The binder covers a mostly helical surface of an Hpt domain-containing protein from Spirochaetota. Leucines, a valine and aromatic side chains give this surface a hydrophobic middle, while lysines, arginines and other polar residues line its edges. The binder is a 78-residue minibinder that faces it with its second and third helices.

Target sequence: MMLQFWTMNNPAYPFIENLDEVLERLGGNKALLMKLLGKFGTAYRESGAELIRLLREGQREEAYRLVHSIKGVSSNLGIGALYRSAIELEQKMKSGAYDPLLPETVAFCAELDVTLKYL

Starting binder: MTLKEELEEIFAEKIEAAKKSKTPKEAYFVLFDFEDLFFKILKKSGLSKKERKEVVDAFFEFYDAFEELIEKIEKKER

This is the structural model for those sequences.
Amino acid sequence: MMLQFWTMNNPAYPFIENLDEVLERLGGNKALLMKLLGKFGTAYRESGAELIRLLREGQREEAYRLVHSIKGVSSNLGIGALYRSAIELEQKMKSGAYDPLLPETVAFCAELDVTLKYL
Amino acid sequence: MTLKEELEEIFAEKIEAAKKSKTPKEAYFVLFDFEDLFFKILKKSGLSKKERKEVVDAFFEFYDAFEELIEKIEKKER
Repeated sequence: MMLQFWTMNNPAYPFIENLDEVLERLGGNKALLMKLLGKFGTAYRESGAELIRLLREGQREEAYRLVHSIKGVSSNLGIGALYRSAIELEQKMKSGAYDPLLPETVAFCAELDVTLKYL
Repeated sequence: MTLKEELEEIFAEKIEAAKKSKTPKEAYFVLFDFEDLFFKILKKSGLSKKERKEVVDAFFEFYDAFEELIEKIEKKER
């Protein structure tokens, strides 16, 4: 169970860009936002390590699907730094670059780690 | 048919798809697919305050049902 970080006007999620816009889109429903973020954390907690494993094992389709999935969720939740790193990595994958040591791979995993620290 | 009723129909389809999942990971793919649709609807212009509440309420109900399902899948893997 995730500890409650919400206080009145105190940001609990500094990694979310435009938090007010995300909340407005949700009709002001903070409880739903917390559920969405909690499931993100649960679903992707090990995904940095999984991505590296998939790339080392040559499982390109699975690696691409994982990055693409995280890109979509981060876009919807306003996790901008992770979203931008996912775009850059996805572009490299589309060009045929599937490499655990690629700078875009390293940057994506780092941004994912940053986001997960708060979840 | 109301927007909420339409979403509840899609809700049933997504719950059935999640039930076919063999791992928590596959079930989360179903959740995030529906979440993406939910955000696409919320981004539409012209959504009234009432309609926005209906969309949010419907997805909240889906999320509660999904939490029960994923808990069962996770216990099965222990």

All structures and outcomes here are computed, and no experiment supports the judgments about binding. Each trial alters the working design, the best one so far, and is compared with it.

## Trial 1: E35Q and E67D

With E35Q and E67D, computed binding goes up, and both changes enter the working design. In helix 2, Gln35 rests against target Leu36 as the glutamate did, but brings no charge to that hydrophobic neighbour. In helix 3, the shorter Asp67 keeps the salt bridges to target Lys35 and Lys39 while giving up close packing with Lys39. Either change could account for the gain.

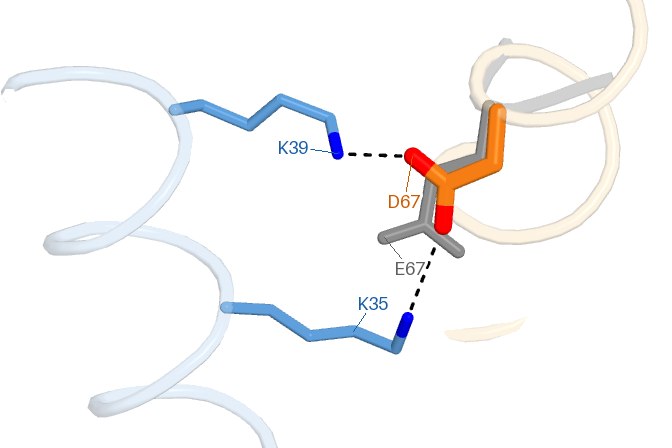
E67D is shown with target Lys35 and Lys39, with the old side chain gray, the new one orange and target residues blue, as in all close-ups. Here and below, any dashes link polar atoms that lie close in one sampled model; only those that persist from model to model count as bonds in the text.

## Trial 2: F32M

F32M reduces predicted binding and is dropped. Binder Phe32 in helix 2 lies against target Ala43, Tyr44 and Val73. Methionine reaches these and Lys39 too, but binder Phe29 loses target Arg65 and binder Phe59 loses target Leu36. A rigid, flat ring may seat the binder better than a flexible chain.

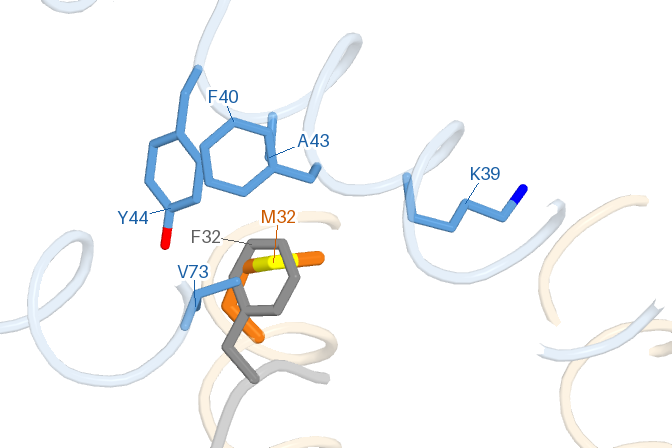
F32M is shown among target Lys39, Phe40, Ala43, Tyr44 and Val73.

## Trial 3: F60D

F60D improves predicted binding and joins the working design. The helix 3 phenylalanine touches target Asn29, Ala31, Leu32 and Lys35. Aspartate retains Leu32 and forms a salt bridge with Lys35, while binder Asp67 loses its own bridge to that lysine and binder Tyr28 leaves target Thr42. At this partly polar edge, a complementary charge seems worth more than a broad hydrophobic contact.

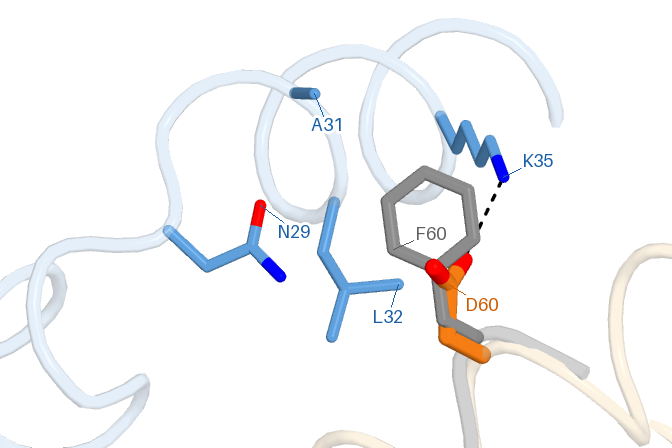
F60D appears beside target Asn29, Ala31, Leu32 and Lys35.

## Trial 4: V56L

The V56L variant is inferior by the score, so valine stays. In helix 3, Val56 meets target Leu26 and Asn29, whereas leucine meets only Leu26. Binder Arg52 also loses its hydrogen bond to the backbone of target Arg25, and binder Asp60 loses target Leu32. The longer side chain probably crowds this corner.

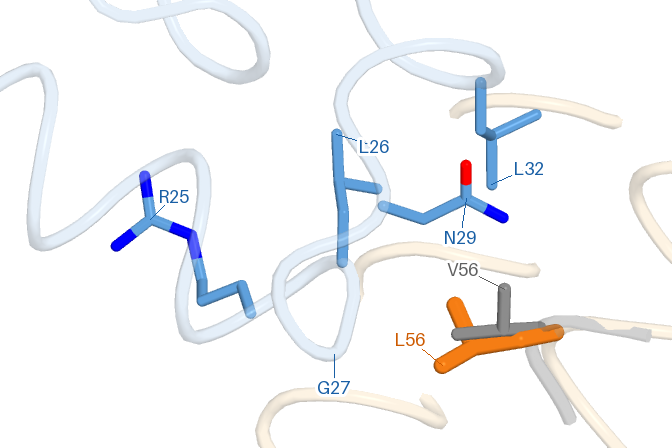
V56L is drawn with target Arg25, Leu26, Gly27, Asn29 and Leu32.

## Trial 5: L31W, F38E and I70Y

Combining L31W, F38E and I70Y sends computed binding sharply down, and none is kept. Beforehand, binder Leu31 touches target Lys39, binder Phe38 touches target Leu26 and Leu32, and binder Ile70 has no lasting target contact. The variant cannot be placed reliably on the target, so its contacts are unknown. Added bulk or a charge beside leucines could be responsible.

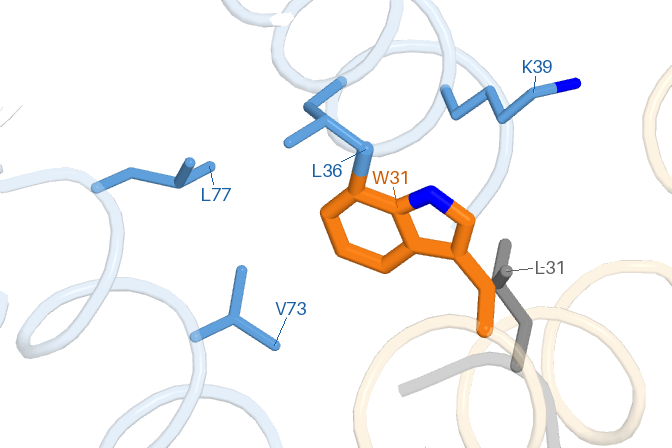
L31W is shown with target Leu36, Lys39, Val73 and Leu77.

## Trial 6: F59L

F59L is superior by the score and is carried forward. Leucine in helix 3 keeps the phenylalanine's contacts with target Leu32 and Leu36, although binder Phe38 loses target Leu26. A smaller aliphatic side chain may nest more comfortably among these leucines, but the contacts alone do not explain the gain.

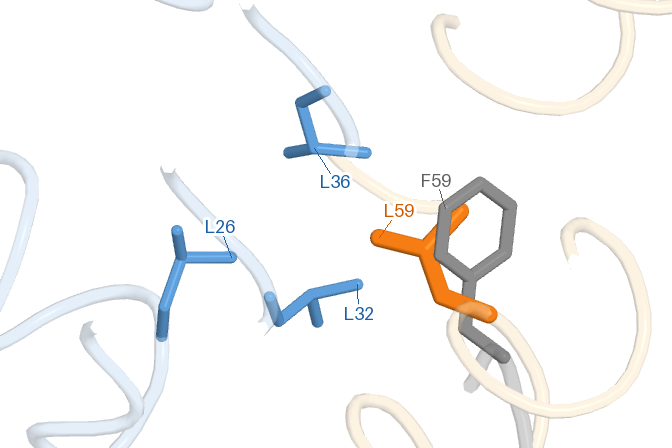
F59L sits beside target Leu26, Leu32 and Leu36.

## Trial 7: Y63F

Predicted binding is reduced by Y63F, and tyrosine stays. Both rings lie against target Lys35, Leu36 and Lys39, and phenylalanine adds Leu32. Helix 2 gains contacts, while binder Leu59 loses target Leu36. The tyrosine makes no hydrogen bond to the target in the working design, so the decline has no clear structural explanation.

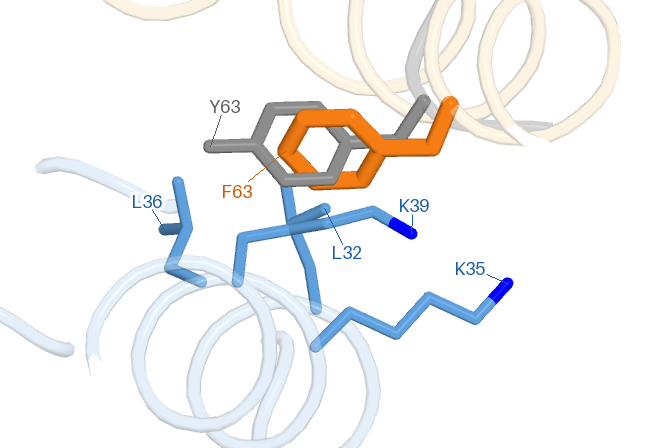
Y63F appears with target Leu32, Lys35, Leu36 and Lys39.

## Trial 8: K43Y

K43Y leaves predicted binding essentially unchanged and is not adopted. In helix 2, Lys43 leans on target Arg25 and hydrogen-bonds to target Asn76. Tyrosine keeps Arg25 but bonds to the backbone of target Ser75, while binder Gln35 picks up a bond to Asn76. Binder Phe39 loses target Leu77 and binder Arg52 loses target Gly27, so gains and losses may cancel.

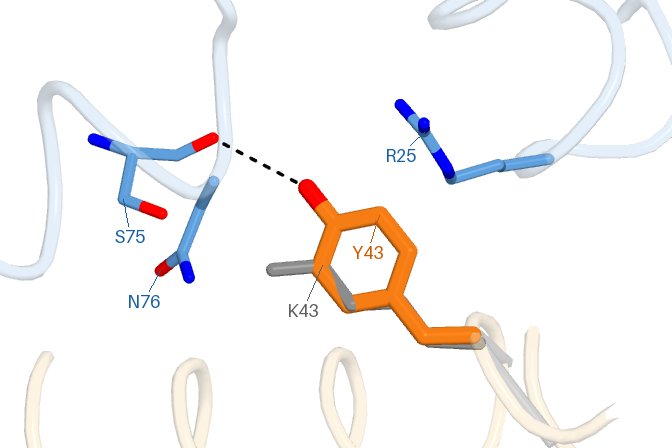
K43Y is drawn near target Arg25, Ser75 and Asn76.

## Trial 9: Q35I, R52F and D64E

Q35I, R52F and D64E together make computed binding fall steeply, and all are discarded. Binder Ile35 rests on target Leu36, which the glutamine now only grazes, and binder Glu64 preserves the salt bridge to target Lys35. Binder Phe52 still touches target Gly27 but cannot make arginine's hydrogen bond to the Arg25 backbone. Binder Lys43 also loses its bond to target Asn76. These missing polar links may outweigh the added packing, though no single change can be blamed.

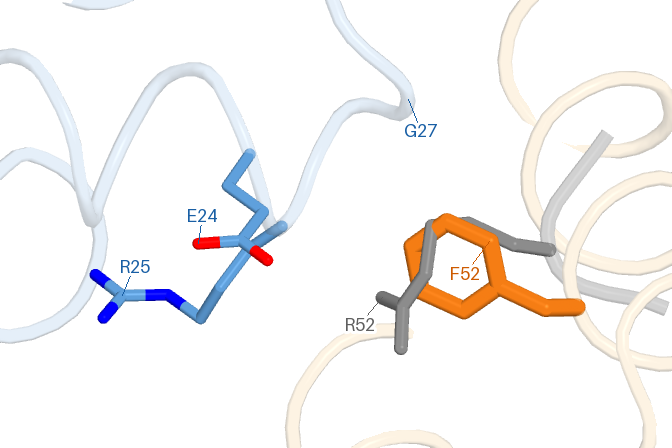
R52F is shown beside target Glu24, Arg25 and Gly27.

## Trial 10: F29Y, F38M and G46D

Computed binding goes up with F29Y, F38M and G46D, and all three pass into the working design. Binder Tyr29 keeps the ring's contacts with target Arg65 and Ser69, polar neighbours that may suit a hydroxyl. Binder positions 38, in helix 2, and 46, in the following loop, have no persistent target contact before or after. Binder Arg52 loses target Gly27 and binder Val56 loses target Asn29. The contacts leave the source of the gain unclear.

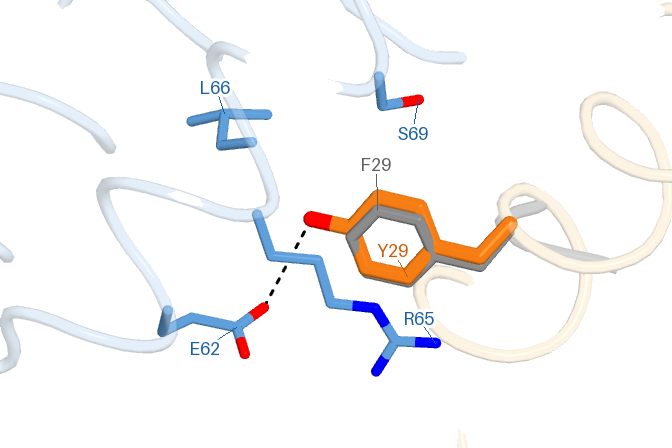
F29Y appears with target Glu62, Arg65, Leu66 and Ser69.

## Trial 11: R78Q

R78Q makes no appreciable difference to predicted binding, so arginine remains. Neither side chain engages the target from this position at the binder's C-terminus. A salt bridge appears between binder Lys25 and target Glu62, without evident benefit.

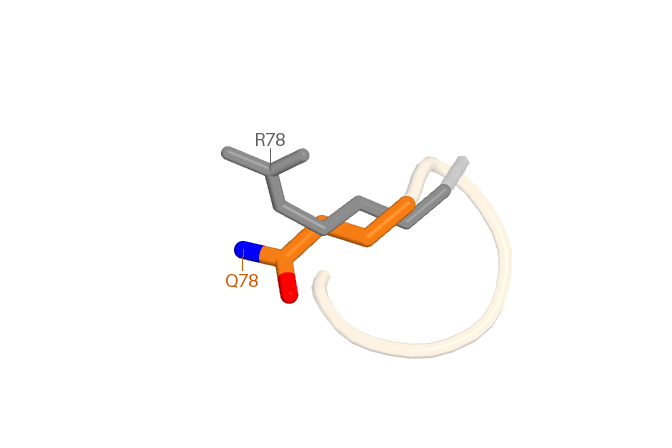
R78Q is shown with no target residue near enough to draw.

## Trial 12: K4L, K43Y and E74K

With K4L, K43Y and E74K, computed binding holds about level, and the working design stands. Binder positions 4 and 74, in helices 1 and 3, stay clear of the target. Binder Tyr43 again keeps target Arg25 and trades the Asn76 hydrogen bond for one to the Ser75 backbone. Target Asn76 also loses binder Asp36 but gains binder Gln35, which may compensate.

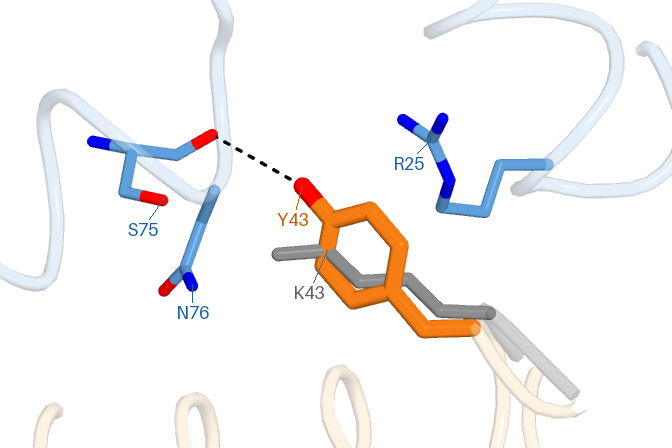
K43Y is shown with target Arg25, Ser75 and Asn76.

## Trial 13: F39R

F39R greatly reduces predicted binding and is rejected. In helix 2, Phe39 sits among target Leu26, Leu36, Asn76 and Leu77. With arginine, the model finds no dependable arrangement of the complex. The likely reason is that this largely hydrophobic hollow needs a nonpolar occupant and offers little to stabilize a buried charge.

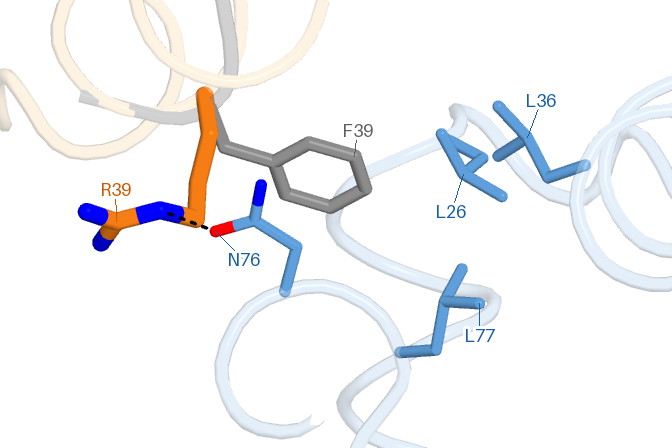
F39R is drawn among target Leu26, Leu36, Asn76 and Leu77.

## Trial 14: K43Y and Y63F

The pair K43Y and Y63F is about even by the score and is not retained. Binder Tyr43 touches target Arg25 without hydrogen-bonding to the target, and binder Gln35 bonds to target Asn76. Binder Phe63 matches tyrosine's contacts with target Lys35, Leu36 and Lys39. Since Y63F alone lowered computed binding in trial 7, its cost appears to depend on the surrounding sequence.

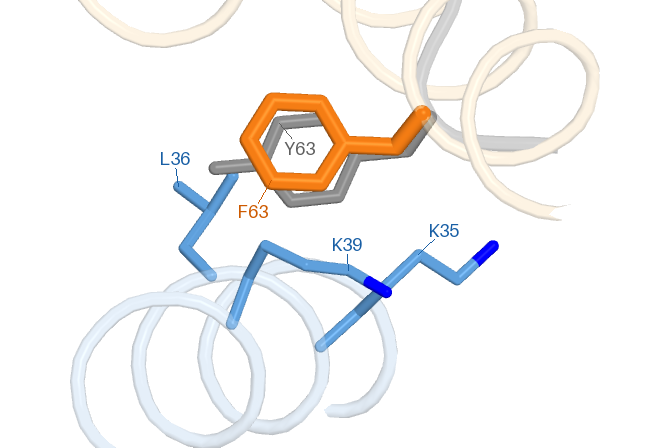
Y63F lies beside target Lys35, Leu36 and Lys39.

## Trial 15: K76A

Predicted binding is practically unchanged by K76A, and lysine stays. Near the end of helix 3, neither lysine nor alanine holds a contact with the target. Binder Lys25 again gains a salt bridge to target Glu62, and again no advantage follows.

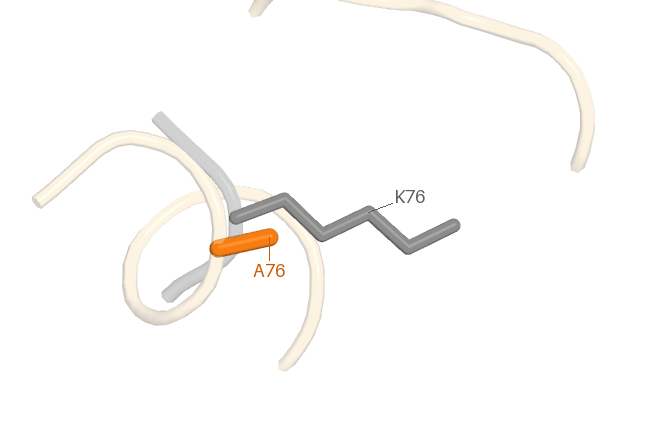
K76A appears alone, as no target residue lies close by.

## Trial 16: E26D

E26D leaves computed binding much where it was and is set aside. Early in helix 2, the glutamate has no stable target partner, whereas aspartate forms a salt bridge with target Arg65. Such a pair at the rim may gain little, because water already solvates both charges well.

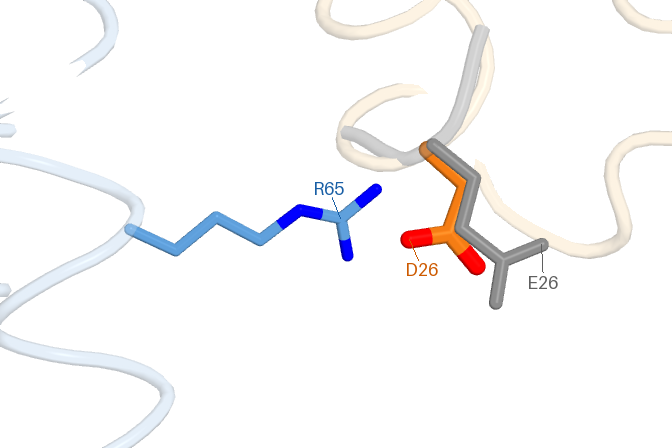
E26D is shown next to target Arg65.

## Trial 17: K43Y and E74K

K43Y with E74K gives similar predicted binding, and neither is carried forward. Binder Tyr43 stays against target Arg25, and binder Gln35 replaces Lys43 as a hydrogen-bond partner for target Asn76. Binder position 74 remains out of contact with either charge. The recurring handover to Gln35 may explain why the tyrosine is tolerated.

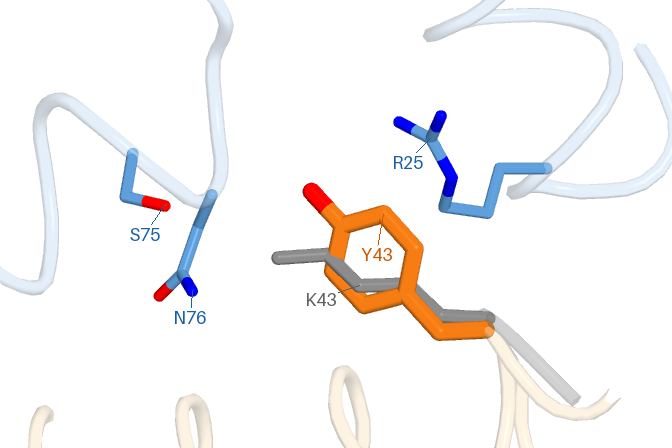
K43Y appears alongside target Arg25, Ser75 and Asn76.

## Trial 18: F39H and F66D

F39H with F66D is far inferior by the score, so both phenylalanines stay. Binder His39 keeps target Asn76 but loses Leu26, Leu36 and Leu77. In helix 3, Phe66 only brushes target Lys39, and aspartate makes no lasting contact. A smaller, polar ring probably fills the leucine hollow poorly, consistent with the arginine result, though Asp66 could also disturb the binder's own packing.

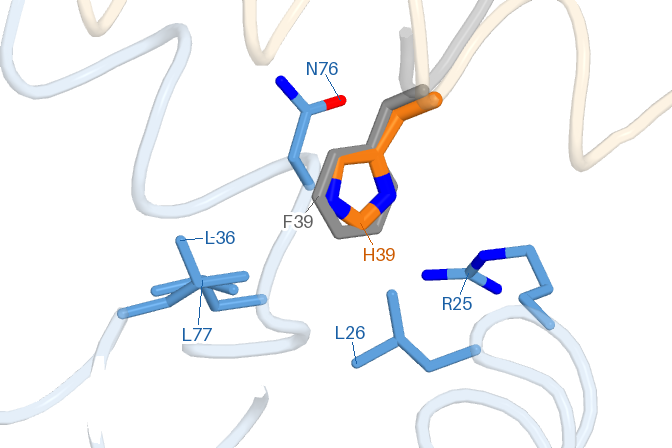
F39H is shown with target Arg25, Leu26, Leu36, Asn76 and Leu77.

## Trial 19: L31E, R52Q and Y63W

Under L31E, R52Q and Y63W, computed binding drops a long way, and the changes are discarded. Binder Glu31 loses leucine's contact with target Lys39, despite their opposite charges. Binder Trp63 retains Lys39 but loses target Lys35 and Leu36. Binder Gln52 preserves the bond to the target Arg25 backbone and adds one to that of Glu24. Elsewhere, binder Tyr28, Asp36 and Leu59 lose contacts. Poorer packing around target Leu36 and Lys39 is a plausible cause, but the changes cannot be separated.

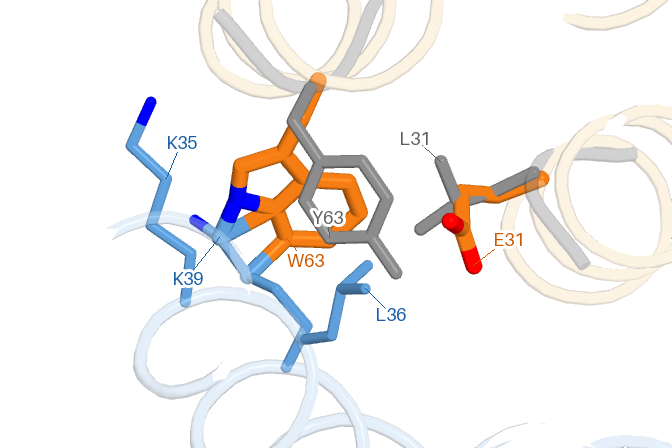
Y63W and L31E are drawn with target Lys35, Leu36 and Lys39.

## What this target wants from a binder

The best design is the one from trial 10, carrying F29Y, E35Q, F38M, G46D, F59L, F60D and E67D. Its predicted binding is far better than that of the start, and its interface is modelled with confidence.

Final binder: MTLKEELEEIFAEKIEAAKKSKTPKEAYYVLFDFQDLMFKILKKSDLSKKERKEVVDALDEFYDAFDELIEKIEKKER

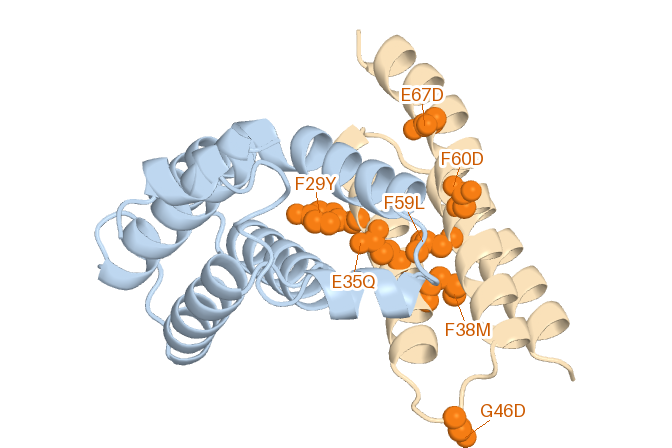
The final complex shows the target in pale blue, the binder in pale orange and side chains that differ from the start as orange spheres.

The predictions favor a closely fitted hydrophobic centre. Binder Phe39 fills the hollow formed by target Leu26, Leu36 and Leu77, and binder Phe32 covers target Ala43, Tyr44 and Val73. Beside the target's leucines, modest side chains do best: valine at binder position 56 and leucine at 59. Binder Tyr28, Leu31 and Tyr63 lie along target Lys39, and binder Tyr29 meets target Arg65 and Ser69.

Around this centre, the predictions favor complementary polar groups. Binder Asp60 and Asp64 pair with target Lys35, binder Asp67 with target Lys39, and binder Lys25 with target Glu50. Binder Arg52 donates a hydrogen bond to the target Arg25 backbone, while binder Asp36 and Lys43 bond to target Asn76. Position 43 also accepts tyrosine.

The computed results argue against a charged or polar residue at binder position 39, methionine at 32 and extra length at 56. Large side chains at 31 and 63 are suspect too, although tryptophan there appears only alongside other changes. Changing the binder's C-terminal end or adding a salt bridge at the rim brings little predicted benefit.